The target is the flagellar protein FlgN from Desulfovibrionaceae.

Target sequence: MTTRILENLSRQYQALKVLKFLQQEEFAHLKEFRPQSVGAVEFSIQELMRQIMAERQGARRMMHAINPSAKRLAELAETFGGEWENARTLLEKIDRLEQECAKQAEKSYSLALALFDQSSGYVDFFKKQLTPTRESYGPRGVFAKTKPAPAMLRGAL

Starting binder: MIIFYLIFIFEYLARRFRKIIPRSEFSDMKNILIKEVDDDDDDDDDSEELIEAIEKIYQYLLEEEDSD

Folding the sequences together gives this model.
């Protein structure tokens, strides 16, 4: 059972490395206004996130099969025995990558909001040249208050 | 031209971050896009196609909520 948990954690780690790479590619394509490329990378991101969530569910099931009351794998450290150091190292790497992926997703979210606000401003600027009004778009107040926290972006992973 | 970029960004946010962004904010974005298209004045069949595309993206967001 613990060997299967270690294999699961290794797959999660490898999948998160690929996810970070794809998120970096998505950010670059957003910056370069390449919507078809964003769409292709986004499809891959969604498939990979589905895979990662399935692996997490599998790890949870195996943890509860060993100890139904356990909420964290660290509570199974004695069951892992000599393998616990490997499991702990993988958990630390996974946690670091999850934080890095969340930060990269936050960058893409912030960029997309900025592009939306700037593009809205460009339309408003052209309209001011044709019809001089002071209309401002309130989305800045709404969007600026929706900040991407790591916990809020967990579903985007 | 610029409106197409806004619609693309709206679709991207809806597809990627729908679980993070409150639905009311997507409704606000939709209304901004529709207003921008309508403000072109006396336009044209393209405006209706754009409004329909915007509405389809918003409906996609609503339908996917069931898959929680």
């Amino acid at each position: 059972m613990t060997t299967r948990i270690l294999e699961n954690l290794s797959r999660q780690y490898q999948a998160l490395k690929v996810l970070k790479f794809l998120q970096q590619e998505e950010f670059a394509h957003l910056k370069e206004f390449r919507p078809q490329s964003v769409g292709a990378v986004e499809f891959s991101i969604q498939e990979l996130m589905r895979q990662i969530m399935a692996e997490r569910q599998g790890a949870r099931r195996m943890m509860h099969a060993i100890n139904p009351s356990a909420k964290r794998l660290a509570e199974l450290a004695e069951t892992f025995g000599g393998e616990w150091e490997n499991a702990r190292t993988l958990l630390e790497k996974i946690d670091r990558l999850e934080q890095e992926c969340a930060k990269q997703a936050e960058k893409s979210y912030s960029l997309a909001l900025a592009l939306f606000d700037q593009s809205s401003g460009y339309v408003d600027f052209f309209k001011k040249q044709l019809t001089p009004t002071r209309e401002s778009y309130g989305p800045r107040g709404v969007f600026a208050k929706t900040k991407p926290a790591p916990a809020m972006l967990r579903g985007a992973l | 031209m610029i409106i197409f970029y806004l619609i693309f960004i709206f679709e991207y946010l809806a597809r990627r971050f729908r679980k993070i962004i409150p639905r009311s904010e997507f409704s606000d974005m939709k209304n901004i896009l529709i207003k921008e298209v309508d403000d072109d004045d006396d336009d044209d069949d393209d405006s209706e196609e754009l409004i329909e595309a915007i509405e389809k993206i918003y409906q996609y967001l609503l339908e996917e909520e069931d898959s929680d």

All structures and binding effects described here are predicted by a model, not measured in a laboratory.

## Mutant 1: L6I

L6, in the binder's first helix, lies against target F116, S119 and S120. By the model's reckoning, L6I is a stronger binder than the starting design and becomes the baseline. I6 keeps F116 and S119, while binder Y5 gains a hydrogen bond to the backbone of target L30. Other contacts are lost, but the branched side chain may seat the helix better overall.

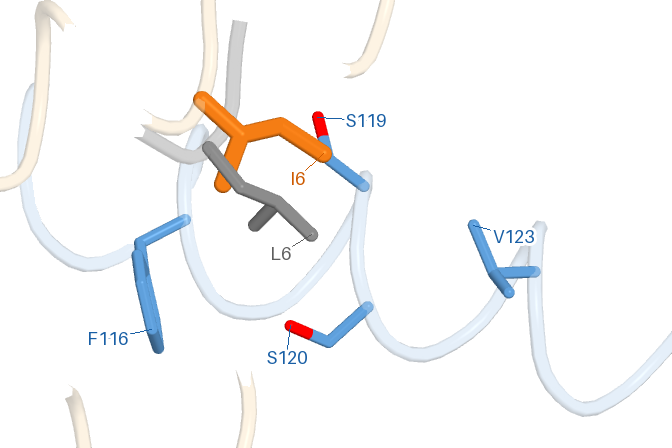
L6I beside target F116, S119, S120 and V123, with the old side chain gray, the new one orange and target residues blue. Here and below, any dashes link polar atoms that lie close in one sampled model; the text goes by what most predictions agree on, which may be fewer bonds.

## Mutant 2: K35R

K35, in the binder's second helix, has no lasting target contact. The K35R mutant is predicted to bind far more weakly than the baseline. The model cannot place it reliably, and contacts do not explain why.

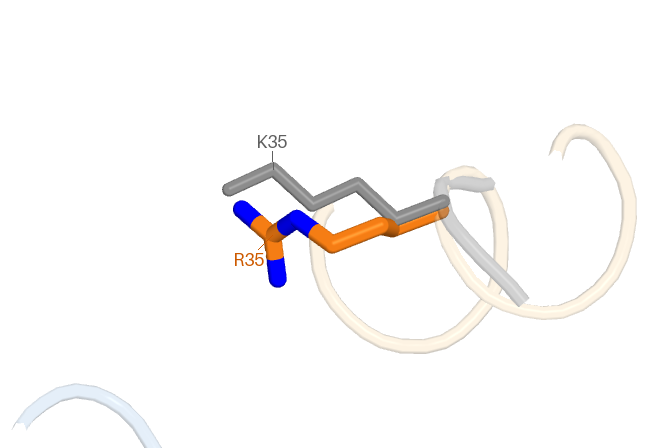
K35R overlaid on the baseline pose, with no target residue near enough to draw.

## Mutant 3: L13I/I21L/I32K

Binder L13 touches target Y109, A112 and L113, loop residue I21 meets Y109, and I32 grazes F116 and S120. For predicted binding, L13I/I21L/I32K is very harmful. No dependable pose emerges. Lysine may be unwelcome beside a hydrophobic surface, but its effect is not isolated.

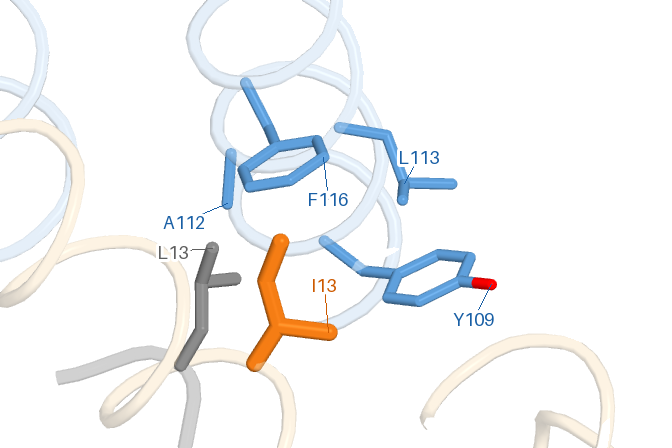
L13I with target Y109, A112, L113 and F116.

## Mutant 4: Y5D/I6F/R16L

Binder Y5 bonds to target L30 and touches F33 and P35, I6 meets F116 and S119, and R16 forms salt bridges with E26 and E42. Once Y5D/I6F/R16L is in the sequence, expected affinity is much lower. The placement becomes uncertain. Losing a ring, adding bulk and removing a positive charge could each contribute.

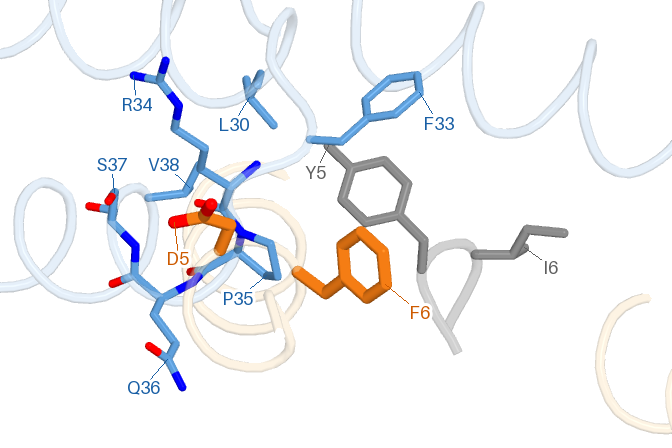
I6F and Y5D overlaid on the baseline pose, near target L30, F33, P35 and V38.

## Mutant 5: Y12F/F17E/M29L

Binder Y12 hydrogen-bonds to target E26 and rests against L30, V38 and A112, while F17 touches Y109 and M29 touches F116. With Y12F/F17E/M29L, the modelled binder appears to hold the target far less tightly. It finds no convincing pose. The missing hydroxyl and the new charge at 17 are both plausible causes.

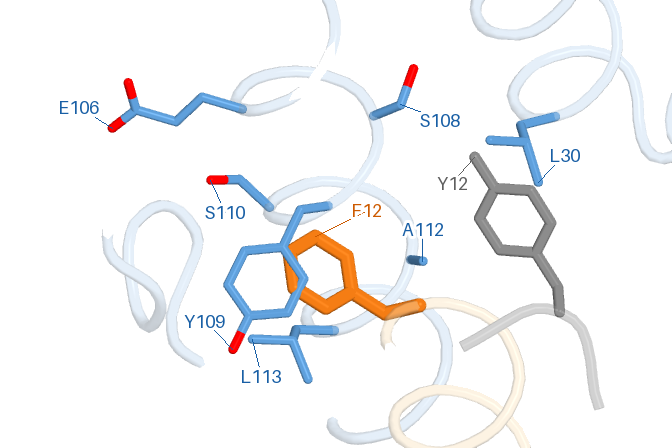
Y12F overlaid on the baseline pose, near target L30, S108, Y109 and A112.

## Mutant 6: Y12H

This mutation changes only binder Y12, the partner of target E26, L30, V38 and A112. The model rates Y12H a much weaker binder than the baseline and cannot settle on a pose. Histidine is probably too short and polar to both fill the hydrophobic site and reach E26.

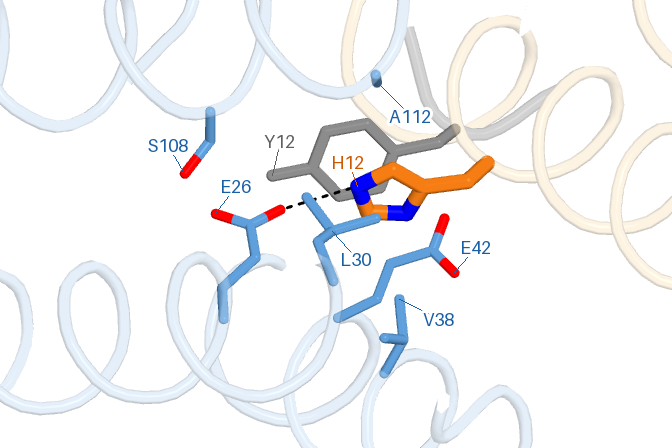
Y12H with target E26, L30, V38, E42 and A112.

## Mutant 7: Y5F

Binder Y5 contacts target F33 and P35 and hydrogen-bonds to the L30 backbone. The Y5F mutant is computed to bind more weakly than the baseline. Its pose is unreliable. Only the hydroxyl is removed, suggesting that this group helps position the helix in this baseline.

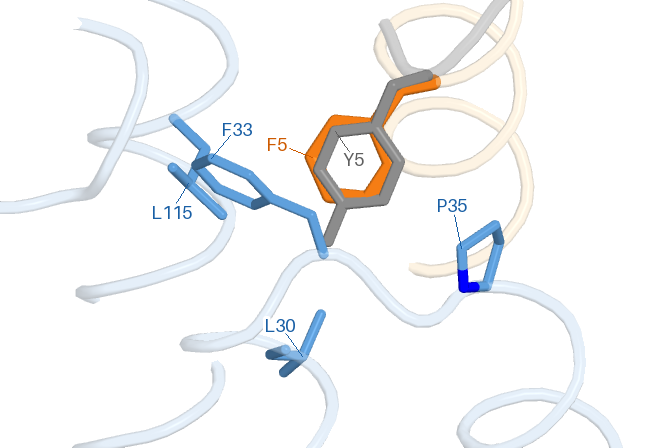
Y5F with target L30, F33, P35 and L115.

## Mutant 8: I21L

Binder I21 leans on target Y109 from the loop between the helices. For modelled binding, I21L is strongly detrimental. No trustworthy pose results, and the contacts offer no explanation for so large a response to an isomer.

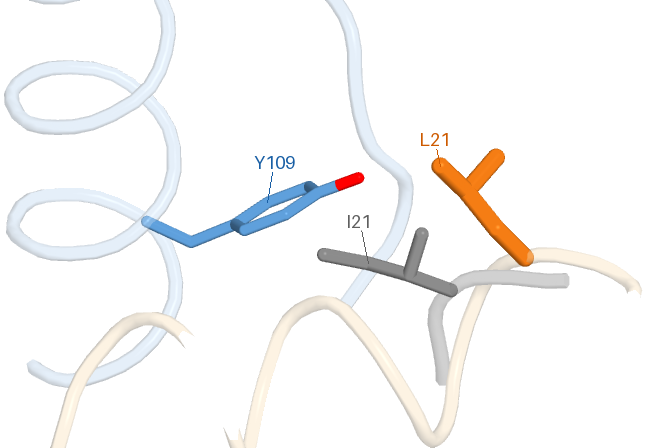
I21L overlaid on the baseline pose, beside target Y109.

## Mutant 9: Y12N/F17I/I21Y

Binder Y12 links target E26 to the patch around L30, while F17 and I21 both touch Y109. With Y12N/F17I/I21Y in place, predicted affinity falls sharply. The model cannot position this mutant with confidence. Losing the Y12 ring is a likely cause, though the other mutations may contribute.

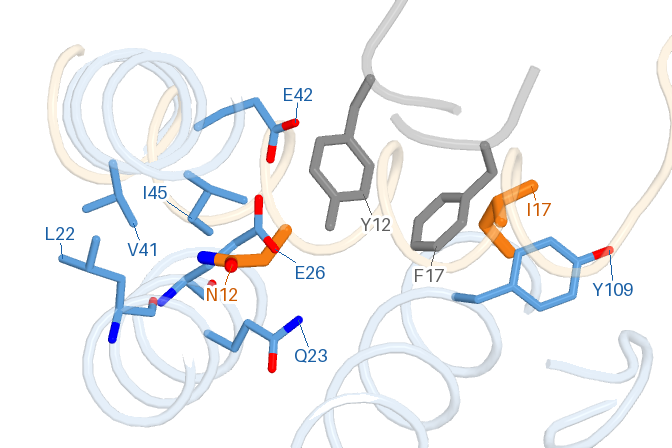
Y12N and F17I overlaid on the baseline pose, near target Q23, E26, E42 and Y109.

## Mutant 10: F8W

F8, in the binder's first helix, sits against target P35 and V38. With F8W, the binder appears to grip more tightly in the model, and it becomes the baseline. W8 also reaches target L30 and F33, so the larger ring probably covers more hydrophobic surface. Binder R15 gains a salt bridge with target E42, while Y5 loses its bond to L30, which is therefore not always needed.

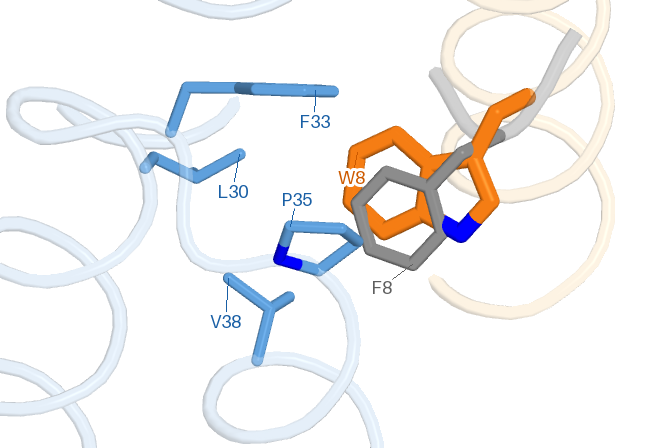
F8W with target L30, F33, P35 and V38.

## Mutant 11: I9L

Binder I9 nestles against target A112, L115 and F116. By the model's estimate, I9L is a far weaker binder than the baseline. Its placement is uncertain. Leucine is just as hydrophobic, and the contacts do not account for the drop.

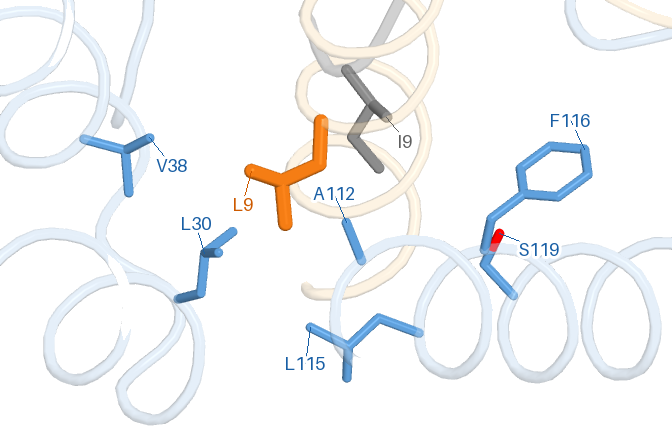
I9L with target A112, L115, F116 and S119.

## Mutant 12: K35R

In the current baseline, binder K35 just brushes target K127. The K35R mutant is expected to bind much more weakly. Again there is no reliable pose, and so faint a contact explains little.

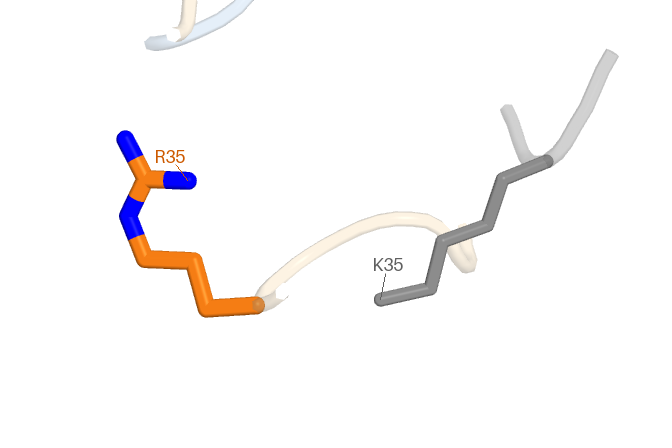
K35R overlaid on the baseline pose, with no target residue within drawing range.

## Mutant 13: Y5Q/R16Q/E36V

Binder Y5 now touches target F33 and S119, R16 pairs with E26 and meets E42, and E36 touches V123 while its backbone bonds to K127. For predicted binding, Y5Q/R16Q/E36V is very damaging. No credible pose remains. Losing the ring or the salt bridge may be responsible, but the three mutations cannot be separated.

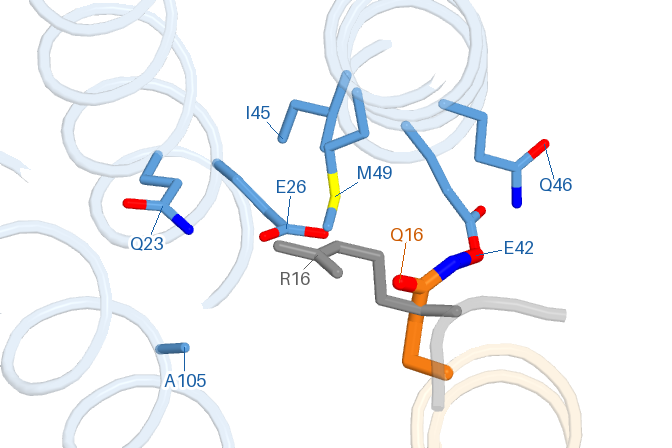
R16Q with target Q23, E26, E42, I45 and Q46.

## Mutant 14: R16K

Binder R16 lies against target E26 and E42, forming a salt bridge with E26. Once R16K is introduced, computed affinity is lower. K16 bridges both glutamates, but the pose shifts, and binder W8 loses target F33 while Y5 loses S119. Charge alone seems insufficient, so arginine's reach and flat tip may matter.

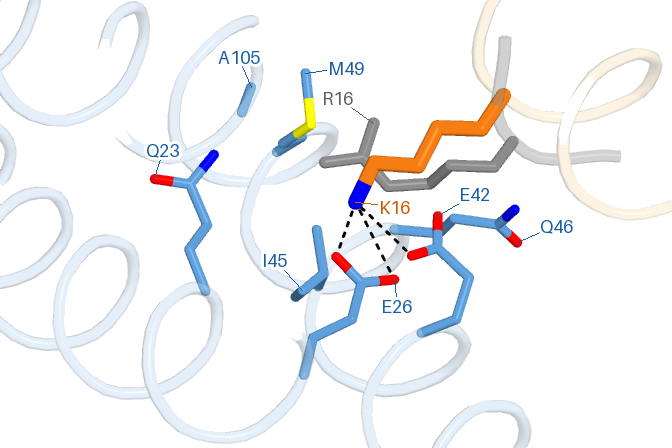
R16K with target Q23, E26, E42, I45 and Q46.

## Mutant 15: I9L/K35R/E36L

Binder I9 contacts target A112, L115 and F116, K35 grazes K127, and E36 touches V123 and bonds to K127 through its backbone. With I9L/K35R/E36L, the binder appears to bind more tightly in the model, and all three mutations enter the baseline.

L9 keeps the same partners, and R35 has no steady contact. L36 adds target S120 and D124, while binder D40 gains a salt bridge with K127. Leucine plausibly suits this spot better than an acid near D124. Since I9L and K35R each scored poorly alone, E36L is a tempting explanation, but it is never tested by itself.

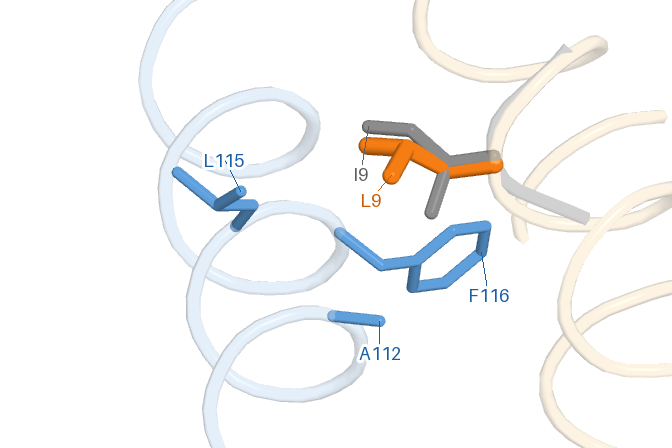
I9L with target A112, L115 and F116, the old binder overlaid on the new pose.

## Mutant 16: R16M

Binder R16 still pairs with target E26 and touches E42. The model judges R16M a weaker binder than the baseline. M16 rests against target E42 and Q46 but cannot form a salt bridge, which probably costs it at this acidic site.

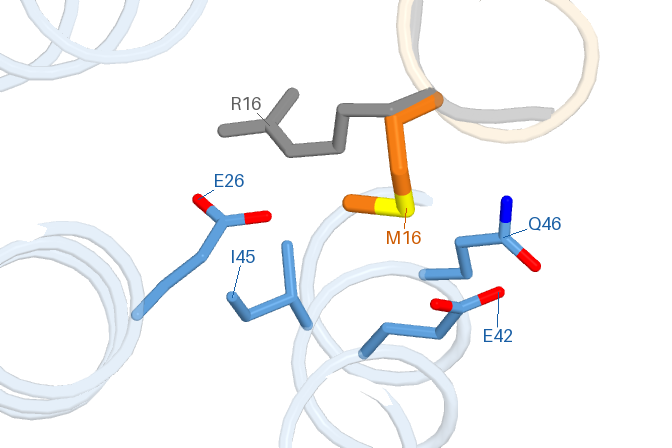
R16M with target E26, E42, I45 and Q46, the old binder overlaid on the new pose.

## Mutant 17: L13I/I21L/D43R

Binder L13 touches target Y109, A112 and L113, I21 meets Y109, and D43, in an acidic loop, has no stable contact. The L13I/I21L/D43R mutant is predicted to bind more strongly and becomes the baseline.

I13 and L21 keep the same partners, and R43 makes no lasting contact. Binder R35 gains a backbone hydrogen bond with target K127, while D40 loses its salt bridge and L9 loses A112. These contacts do not clearly explain the gain, and no single mutation can take credit. I21L was unfavorable alone on an earlier baseline, so context seems to matter.

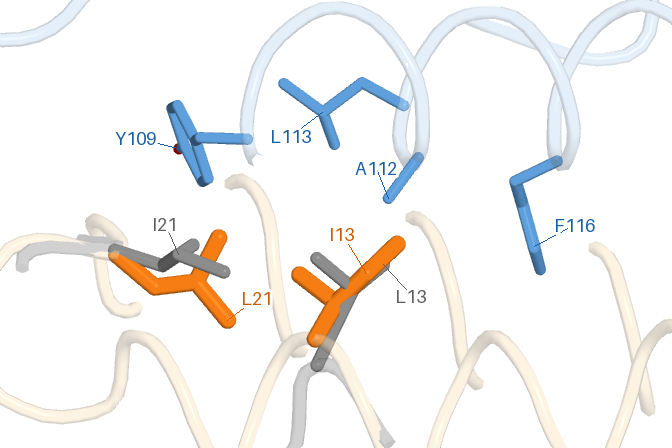
L13I and I21L with target Y109, A112, L113 and F116, the old binder overlaid on the new pose.

## What the predictions favor

The best design is mutant 17, carrying L6I/F8W/I9L/L13I/I21L/K35R/E36L/D43R. It has a confidently modelled interface and is predicted to bind far better than the start.

Final binder: MIIFYIIWLFEYIARRFRKILPRSEFSDMKNILIRLVDDDDDRDDDSEELIEAIEKIYQYLLEEEDSD

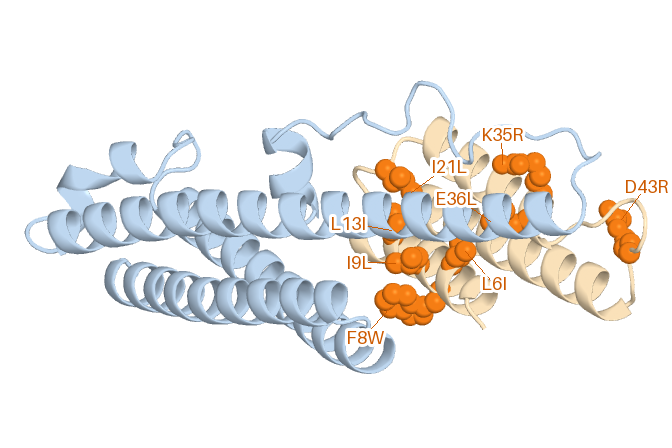
The final complex, with the target pale blue, the binder pale orange and the mutated side chains as orange spheres.

The predictions favor a largely hydrophobic first helix. Branched aliphatic residues at binder positions 6, 9 and 13 cover target Y109, A112, L113, L115 and F116. Tryptophan at 8 covers L30, P35 and V38, and tyrosine at 5 meets F33. Tyrosine at 12 combines hydrophobic packing with a hydrogen bond to target E26. Arginines at 15 and 16 pair with target E42 and E26, respectively.

Binder F17, I20 and L21 gather around target Y109. On the second helix, M29, I32 and L33 cover target F116, while L36 sits by S120, V123 and D124.

The predictions argue against replacing binder Y5, Y12 or R16, even with close relatives. New charges on the hydrophobic face also look risky, though they were tried only in combination. Conservative mutations are best judged in context, since I9L, I21L and K35R each lower predicted binding alone yet all belong to the best design.